The target is AAC(3)-I family aminoglycoside 3-N-acetyltransferase from Capnocytophaga stomatis (the sequence may be one domain of it): MKLTIKIAKNTAEFKGLLWAYEDAFEWENFQIPKEDYLEKIIRDECCILLIAKQNNEVIGGLTAYLLHNYQIAKSMIYIYDFGIKKAFQNQGIGIQIIDFLKQYALENDIEEIFVSTEQNDNAQALAFYRKSGISEEFNTVNFNYFIA
The starting design is a minibinder of 94 residues: NSDDYDEILVFNGRDMRVNLELDDNVLKLEIEVKDGDNTYTASGEVEVDDSLEEALKEVAEIVLDRLEEEIENAVFSFQVEADDDVLVLYIRRK

In silico complex, binder last:
């Protein structure tokens, strides 16, 4: 069984990634967005969609964004979503996805990848990141403004 | 039939594993379904004549019909969708 990790090139692969997220995150009442919305995201050069495929199935991946840091004139990568279908977890696939992203960063003169995740009730994600070769870990506070 | 598709993707339910192989114009499909503590497997193959899309529909129907015969009270649905250069097979148990 061959695992392939790549950047998604079309909406079919992106839908596969969303399907994997639905499984991994247990999203309720999720509906795949319309094609023109998915196409907008795929064409966004600041959006990185990595997929992991095993045979013909997208089993996981990550969504990341390029943030342009004008303080030092280098882009940073922010990991927005990162998920693997439950049946494929705990097989080292997550580390392989992170390693792919690190290599992508090196090839694009990017020196920082960062991610934020929930501190409470989130032991699996915390354990994963702590094993993934991080350089530092620190606490932040998240504030939301809901515009209705 | 030009075979303009770069790949086939499979979107399947949680209790399924789907293996698909195209070799020398023979499309082979195998589906494994977990139903409680039991596992059921069915397979089928068709020759690809004029259309990979039609061959995929045909082999999916063959395999899912066999699974419906073996698994009590099981009903499956499938859909094949062409999305640019990609052919997508959706399979769900109802």
């Amino acid at each position: 069984m061959k695992l392939t990790i790549k950047i998604a090139k079309n909406t079919a692969e992106f839908k596969g990634l969303l399907w994997a997220y639905e499984d991994a995150f247990e999203w309720e009442n999720f509906q795949i967005p319309k094609e023109d919305y998915l196409e907008k995201i795929i064409r966004d050069e600041c959006c990185i969609l990595l997929i992991a495929k095993q045979n013909n199935e997208v089993i996981g991946g990550l969504t990341a964004y390029l943030l342009h840091n004008y303080q030092i004139a280098k882009s940073m990568i922010y990991i927005y979503d990162f998920g693997i279908k439950k049946a494929f977890q705990n097989q080292g696939i997550g580390i392989q996805i992170i390693d792919f992203l690190k290599q992508y960063a090196l090839e694009n003169d990017i020196e920082e990848i960062f991610v934020s995740t929930e501190q409470n009730d989130n032991a699996q994600a915390l354990a994963f990141y702590r094993k993934s070769g991080i350089s530092e870990e620190f606490n932040t506070v998240n504030f939301n403004y809901f515009i209705a | 039939n030009s075979d303009d598709y770069d790949e086939i993707l499979v979107f399947n339910g949680r209790d399924m594993r789907v293996n698909l192989e195209l070799d020398d114009n023979v499309l082979k499909l195998e589906i494994e379904v977990k139903d409680g503590d039991n596992t059921y497997t069915a397979s089928g193959e068709v020759e690809v004549d004029d259309s990979l899309e039609e061959a995929l529909k045909e082999v999916a129907e063959i395999v899912l019909d066999r699974l419906e015969e073996e698994i009590e009270n099981a009903v499956f649905s499938f859909q094949v969708e062409a999305d640019d250069d990609v052919l997508v097979l959706y399979i769900r148990r109802k």

Everything below, structures and outcomes alike, is a computed prediction of binding; no assay stands behind any of it.

Call the best design so far the parent; at first, that is the starting design. Arg14 of the binder sits in the loop between its first two strands. Does R14P improve binding, or is it a liability?

It's a liability, by prediction, and the starting design stays the parent. The substitution trades a long, positively charged side chain for a small, rigid, uncharged one. Neither the parent nor the variant settles into a reliable modelled pose, so there are no contacts to explain the result.

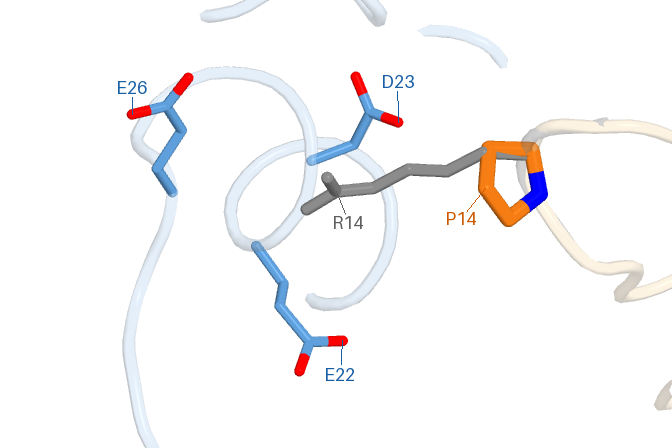
R14P in close-up, with the old Arg14 in gray, the new Pro14 in orange, and the target's Glu22, Asp23 and Glu26 in blue. Dashes in these pictures mark polar contacts in a single prediction; some don't hold up in repeat predictions, and the text doesn't count them.

Arg92 lies on the binder's sixth strand, near the end of the chain. Is the R92Y variant an improvement over the parent for binding the target?

No, it's a step backward in the predictions, and the parent is unchanged. Tyr brings an aromatic ring but gives up the positive charge of Arg. That loss may matter, though again neither design has a pose firm enough to show what residue 92 touches.

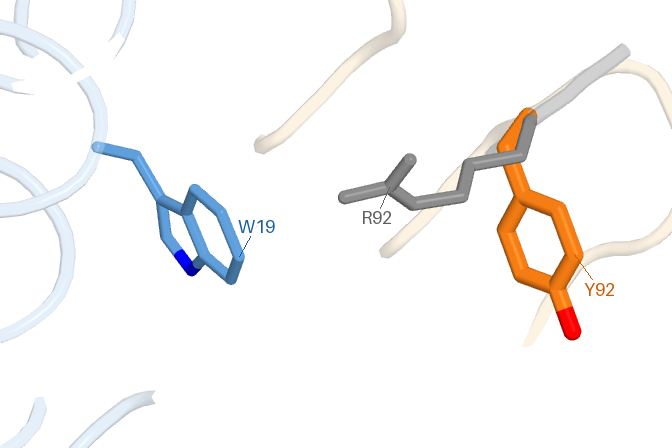
R92Y in close-up, with the target's Trp19.

The next round returns to the loop and gives position 14 a greasy side chain. With R14L, is binding to the target tightened or loosened?

Loosened, by the look of the predictions, so Arg14 stays. Leu is uncharged like Pro, but flexible and more hydrophobic. With no dependable pose on either side of the comparison, the contacts cannot say why it falls short.

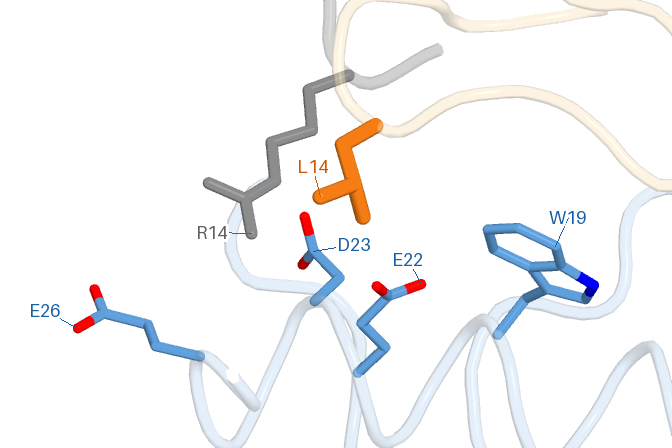
R14L in close-up, with the target's Trp19, Glu22, Asp23 and Glu26.

Glu7 is on the binder's first strand. Asp carries the same negative charge on a shorter side chain. Does the E7D variant bind the target more tightly than the parent does?

Yes, more tightly, according to the model, and E7D becomes the parent. The pose is now well defined: the binder's Asp7 forms a salt bridge with the target's Lys53, while lying close to the target's Glu13, which has the same charge. The attraction to Lys53 presumably outweighs that repulsion. What Glu7 did beforehand is unknown, because the earlier pose is unreliable.

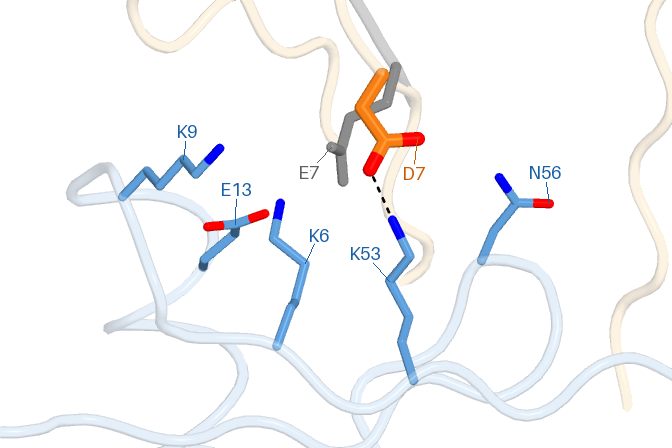
E7D in close-up, with the target's Lys6, Lys9, Glu13, Lys53 and Asn56.

Two substitutions now arrive together, one on the binder's second strand and one on its first helix. What verdict would you give R17K with R66E for binding the target?

Unfavourable; predicted binding goes down, and by a large margin. The parent keeps both arginines. In it, Arg17 forms a salt bridge with the target's Glu57 and lies against Phe88, while Arg66 has no lasting contact with the target. The variant has no trustworthy pose. Losing Arg17's contacts is a possible cause, but the pair was tried together, so neither substitution can be blamed alone.

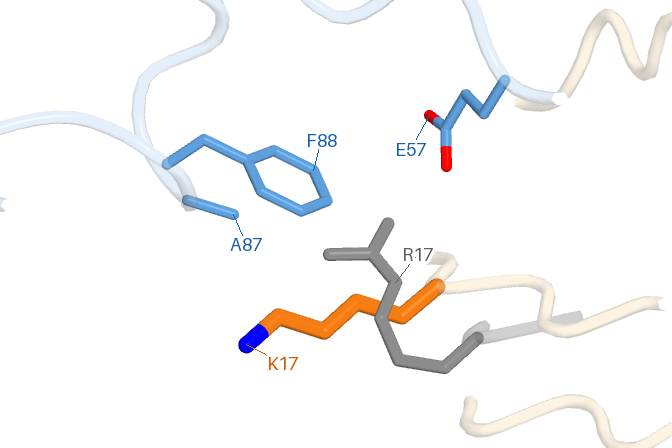
R17K in close-up, with the target's Glu57, Ala87 and Phe88.

R14P comes back, this time on the parent that carries Asp7. Can you tell me, please, whether binding to the target gets worse or better with the R14P variant?

Worse, most likely, so the model again favors keeping Arg14. Now there is a pose to consult: Arg14 packs against the target's Asp23 and forms a salt bridge with it. Pro has no charge with which to replace that bridge, which probably contributes to the loss, and the variant's own pose is uncertain.

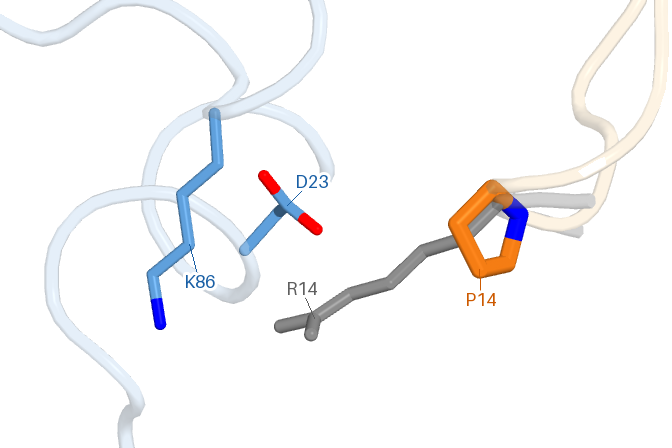
R14P in close-up on the Asp7 design, with the target's Asp23 and Lys86.

The following round combines three substitutions, one in the loop and two on the second strand. Do R14P, R17K and N19S together improve binding, or are they a liability?

They're a liability, and a heavy one in the predictions; none is carried forward. The parent's Arg14 bridges to Asp23, its Arg17 bridges to Glu57 and rests on Phe88, and its Asn19 only grazes the target's Asn55. The variant offers no reliable contacts in exchange. Giving up two salt bridges at once is a plausible reason, but the three effects cannot be separated.

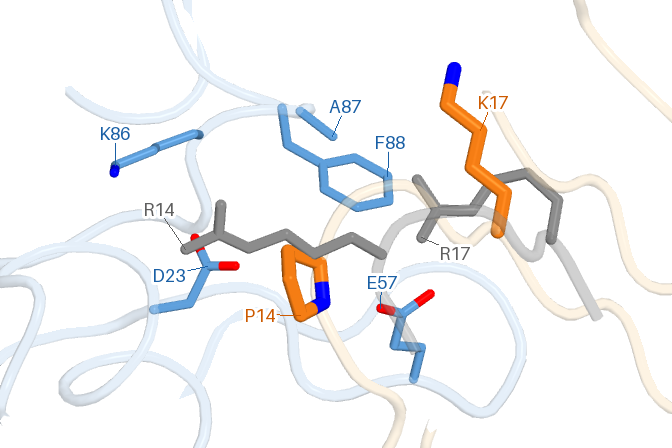
R14P and R17K in close-up, with the target's Asp23, Glu57, Lys86, Ala87 and Phe88.

Here R17K appears in different company, beside two substitutions on the first strand. Is the variant with I8L, N12S and R17K an improvement over the parent for binding the target?

Yes, an improvement, and a large one by prediction; all three substitutions enter the parent. Ser12 hydrogen-bonds to the target's Glu57 and Lys85, where Asn12 made only slight contact with Trp19, Glu57 and Lys85. Lys17 loses Arg17's bridge to Glu57 but packs on Ala87 and Phe88. Leu8 only grazes Asn56, without the backbone hydrogen bond Ile8 had. Nearby, Val10 gains a backbone pairing with Val58 and packs on Glu57, and Phe11 reaches Val58, although Arg14 loses its bridge to Asp23 and Leu20 its packing on Asn56. Ser12's small polar side chain may suit these charged neighbors, but no single substitution earns the credit.

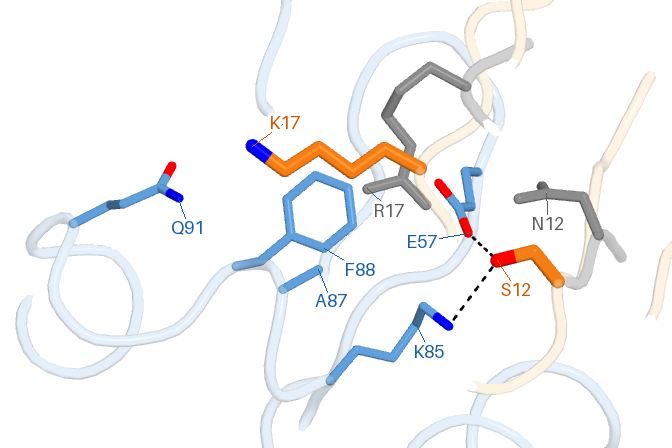
N12S and R17K in close-up, with the target's Glu57, Lys85, Ala87, Phe88 and Gln91.

Three larger side chains go onto the paired strands. With L8F, V10Y and V18L, is binding to the target tightened or loosened?

Loosened, by the look of the model, and severely; the parent stands. In it, Val10 pairs through its backbone with the target's Asn56 and Val58 and packs on Asn56 and Glu57. Val18 has a backbone hydrogen bond to Glu57 and packs on it, while Leu8 makes slight contact with Asn56. None of this survives in a dependable pose. The added bulk may crowd the strand pairing, but which substitution does the harm is unresolved.

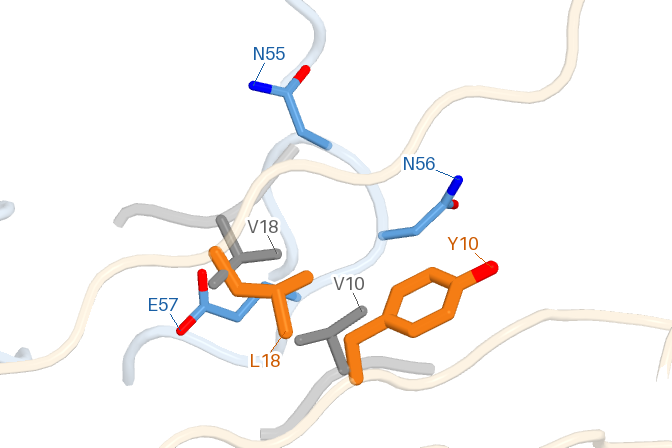
V10Y and V18L in close-up, with the target's Asn55, Asn56 and Glu57.

Phe11 lies on the first strand, and the next round replaces its ring with a small polar side chain. Does the F11N variant bind the target more tightly than the parent does?

Yes, more tightly, in the predictions, and Asn11 joins the parent. Phe11 packed on the target's Lys15, Gly16, Trp19 and Val58. Asn11 keeps the packing on Gly16 and Trp19, and its side chain hydrogen-bonds to the backbone of Ala12. That polar contact may repay the lost hydrophobic surface. Around it, Asp15 gains a salt bridge with Lys86 and a backbone hydrogen bond to Asp23, despite the like charges there. Val10 gives up packing on Asn56, Arg14 a bridge to Glu22, and Asp83 packing on Ala12.

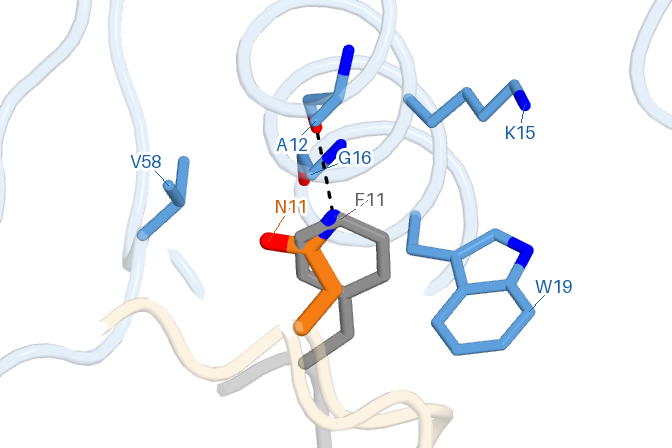
F11N in close-up, with the target's Ala12, Lys15, Gly16, Trp19 and Val58.

Asp83 is on the binder's fifth strand. What verdict would you give D83V for binding the target?

Neutral; predicted binding is flat, and Asp83 remains. It makes only slight contact with the target's Thr11 and Ala12. Val83 packs on Asn10 and Ala12, and Asp7 no longer lies close to Glu13. The modest hydrophobic gain seems too small to matter.

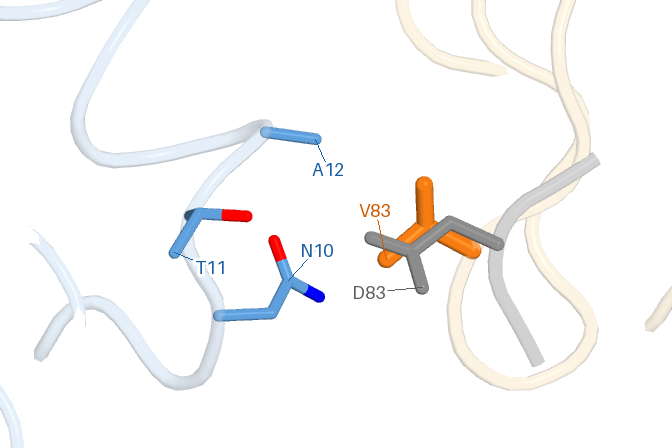
D83V in close-up, with the target's Asn10, Thr11 and Ala12.

Gln has the same amide group as Asn on a side chain one carbon longer. Can you tell me, please, whether binding to the target gets worse or better with the N11Q variant?

Worse, most likely, and by a wide margin, so Asn11 stays. Curiously, Gln11 keeps the side-chain hydrogen bond to Ala12's backbone and the packing on Gly16 and Trp19. The losses are beside it: Leu9 no longer packs on Glu13 and Val58, and Val10 loses its backbone pairing with Val58. The extra length may push the strand out of place.

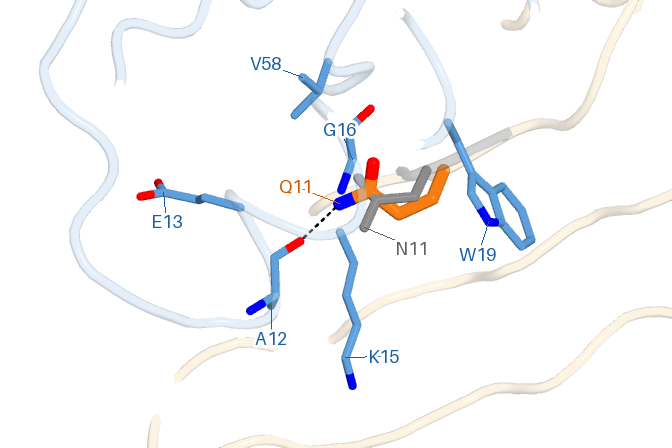
N11Q in close-up, with the target's Ala12, Glu13, Lys15, Gly16, Trp19 and Val58.

Asp15, in the loop, is next to have its charge reversed. Does D15R improve binding, or is it a liability?

It's a liability, a large one by prediction, and the parent keeps Asp15. The backbone hydrogen bond to the target's Asp23 persists, but the salt bridge with Lys86 disappears. A positive side chain cannot make that bridge, and probably repels Lys86 instead.

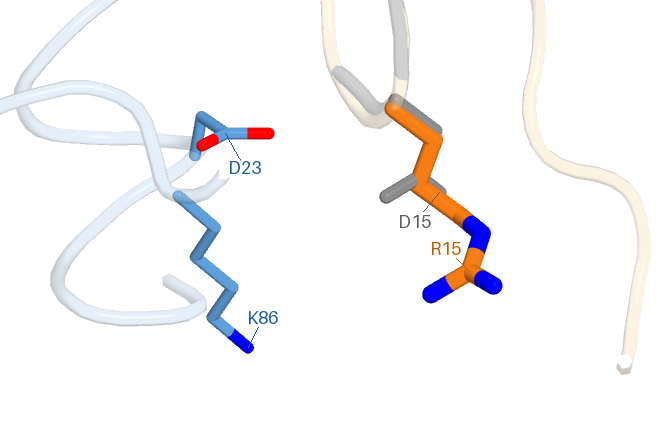
D15R in close-up, with the target's Asp23 and Lys86.

Leu8 has little to do with the target in the parent. Is the L8R variant an improvement over the parent for binding the target?

No, it's a step backward, and a large one in the model; Leu8 is retained. Its only contact is a light touch on Asn56, and the variant has no pose to trust. The contacts therefore don't explain so big a drop.

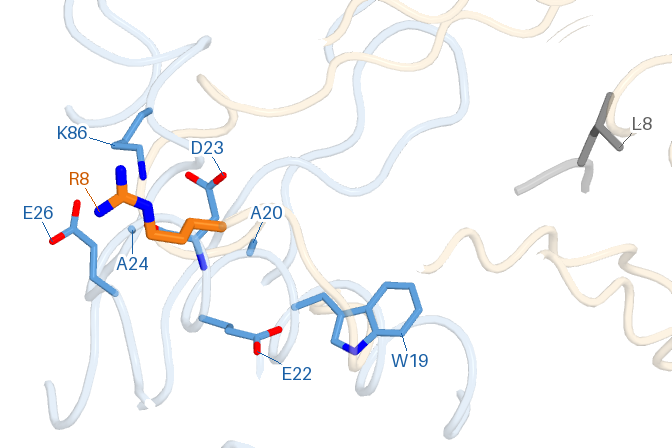
L8R in close-up, the variant laid onto the earlier design's pose, with the target's Trp19, Ala20, Glu22, Asp23, Ala24, Glu26 and Lys86.

Pro returns to position 14, now paired with a longer amide on the second strand. With R14P and N19Q, is binding to the target tightened or loosened?

Tightened, by the look of the predictions, and both substitutions join the parent. Arg14 here packs on Glu22, Asp23 and Glu26 and hydrogen-bonds to the backbone of Trp27, but it no longer has a salt bridge and lies near the like-charged Lys86. Pro14 keeps the packing on Glu22 and Asp23 without that repulsion, which may be why it is now tolerated. Gln19 packs on Asn55 just as Asn19 did. The two were not tested apart in this parent.

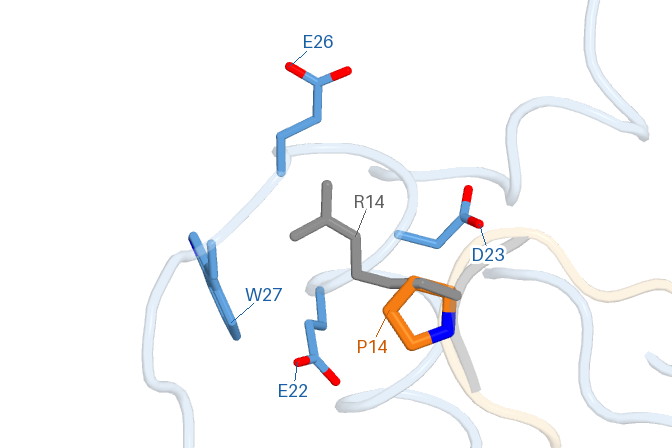
R14P in close-up, with the target's Glu22, Asp23, Glu26 and Trp27.

Position 7 now goes back to its original residue. Does the D7E variant bind the target more tightly than the parent does?

No, just as tightly, as far as the model can tell, and Asp7 is kept. Glu7 makes the same salt bridge with Lys53 and has the same closeness to Glu13. Only Leu9's packing on Lys53 is lost. The shared negative charge likely accounts for the near tie.

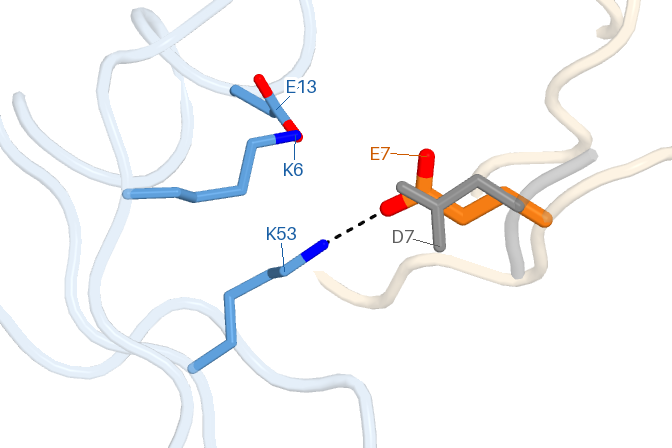
D7E in close-up, with the target's Lys6, Glu13 and Lys53.

One more set touches the first strand twice and the loop once. What verdict would you give D7Y, L9V and P14A together for binding the target?

Unfavourable; predicted binding goes down sharply, and the parent is unchanged. Asp7 bridges to Lys53, Leu9 packs on Ala12, Glu13, Lys53 and Val58, and Pro14 packs on Glu22 and Asp23. The variant has no dependable pose. Tyr cannot supply Asp7's charge, a likely part of the problem, but the three shares remain unknown.

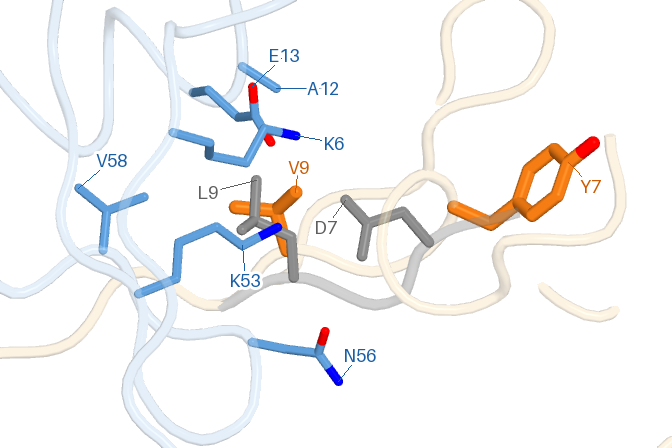
D7Y and L9V in close-up, with the target's Lys6, Ala12, Glu13, Lys53, Asn56 and Val58.

The overall best is therefore the parent carrying E7D, I8L, F11N, N12S, R14P, R17K and N19Q, predicted to bind far better than the starting design: NSDDYDDLLVNSGPDMKVQLELDDNVLKLEIEVKDGDNTYTASGEVEVDDSLEEALKEVAEIVLDRLEEEIENAVFSFQVEADDDVLVLYIRRK

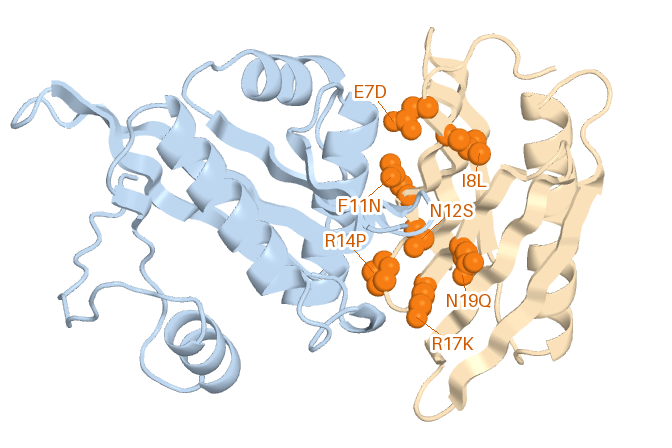
The whole final complex, with the target in pale blue, the binder in pale orange, and the side chains that differ from the start as orange spheres.

What does this target want from a binder? The predictions favor a first strand that pairs through its backbone with Asn56 and Val58, as Val10 does, with a second strand beside it reaching Asn55, Asn56 and Glu57. Position 7 wants an acid for Lys53; Asp and Glu come out level in the later parent, though Asp was ahead at the start. Position 9 holds a hydrophobic Leu over Ala12 and Val58. Position 11 favors Asn, ahead of both the bulkier Phe and the longer Gln. Ser12, facing Glu57 and Lys85, and Lys17, lying on Ala87 and Phe88, belong to the best design, but they arrived together, and Lys17 did poorly in other combinations.

In the loop, position 15 needs a negative charge for Lys86. Position 14 depends on context: Pro lost to Arg in early parents and succeeded later only alongside Gln19. On the sixth strand, Tyr90 packs on Lys15 and Trp19, while Arg92 packs on Trp19 and bridges to Glu22, in keeping with the poorer prediction for Tyr there.

What to avoid is a positive charge at position 15 or position 8, and extra length at position 11. Larger side chains at positions 8, 10 and 18 are also best avoided together, though which of them does the damage remains open.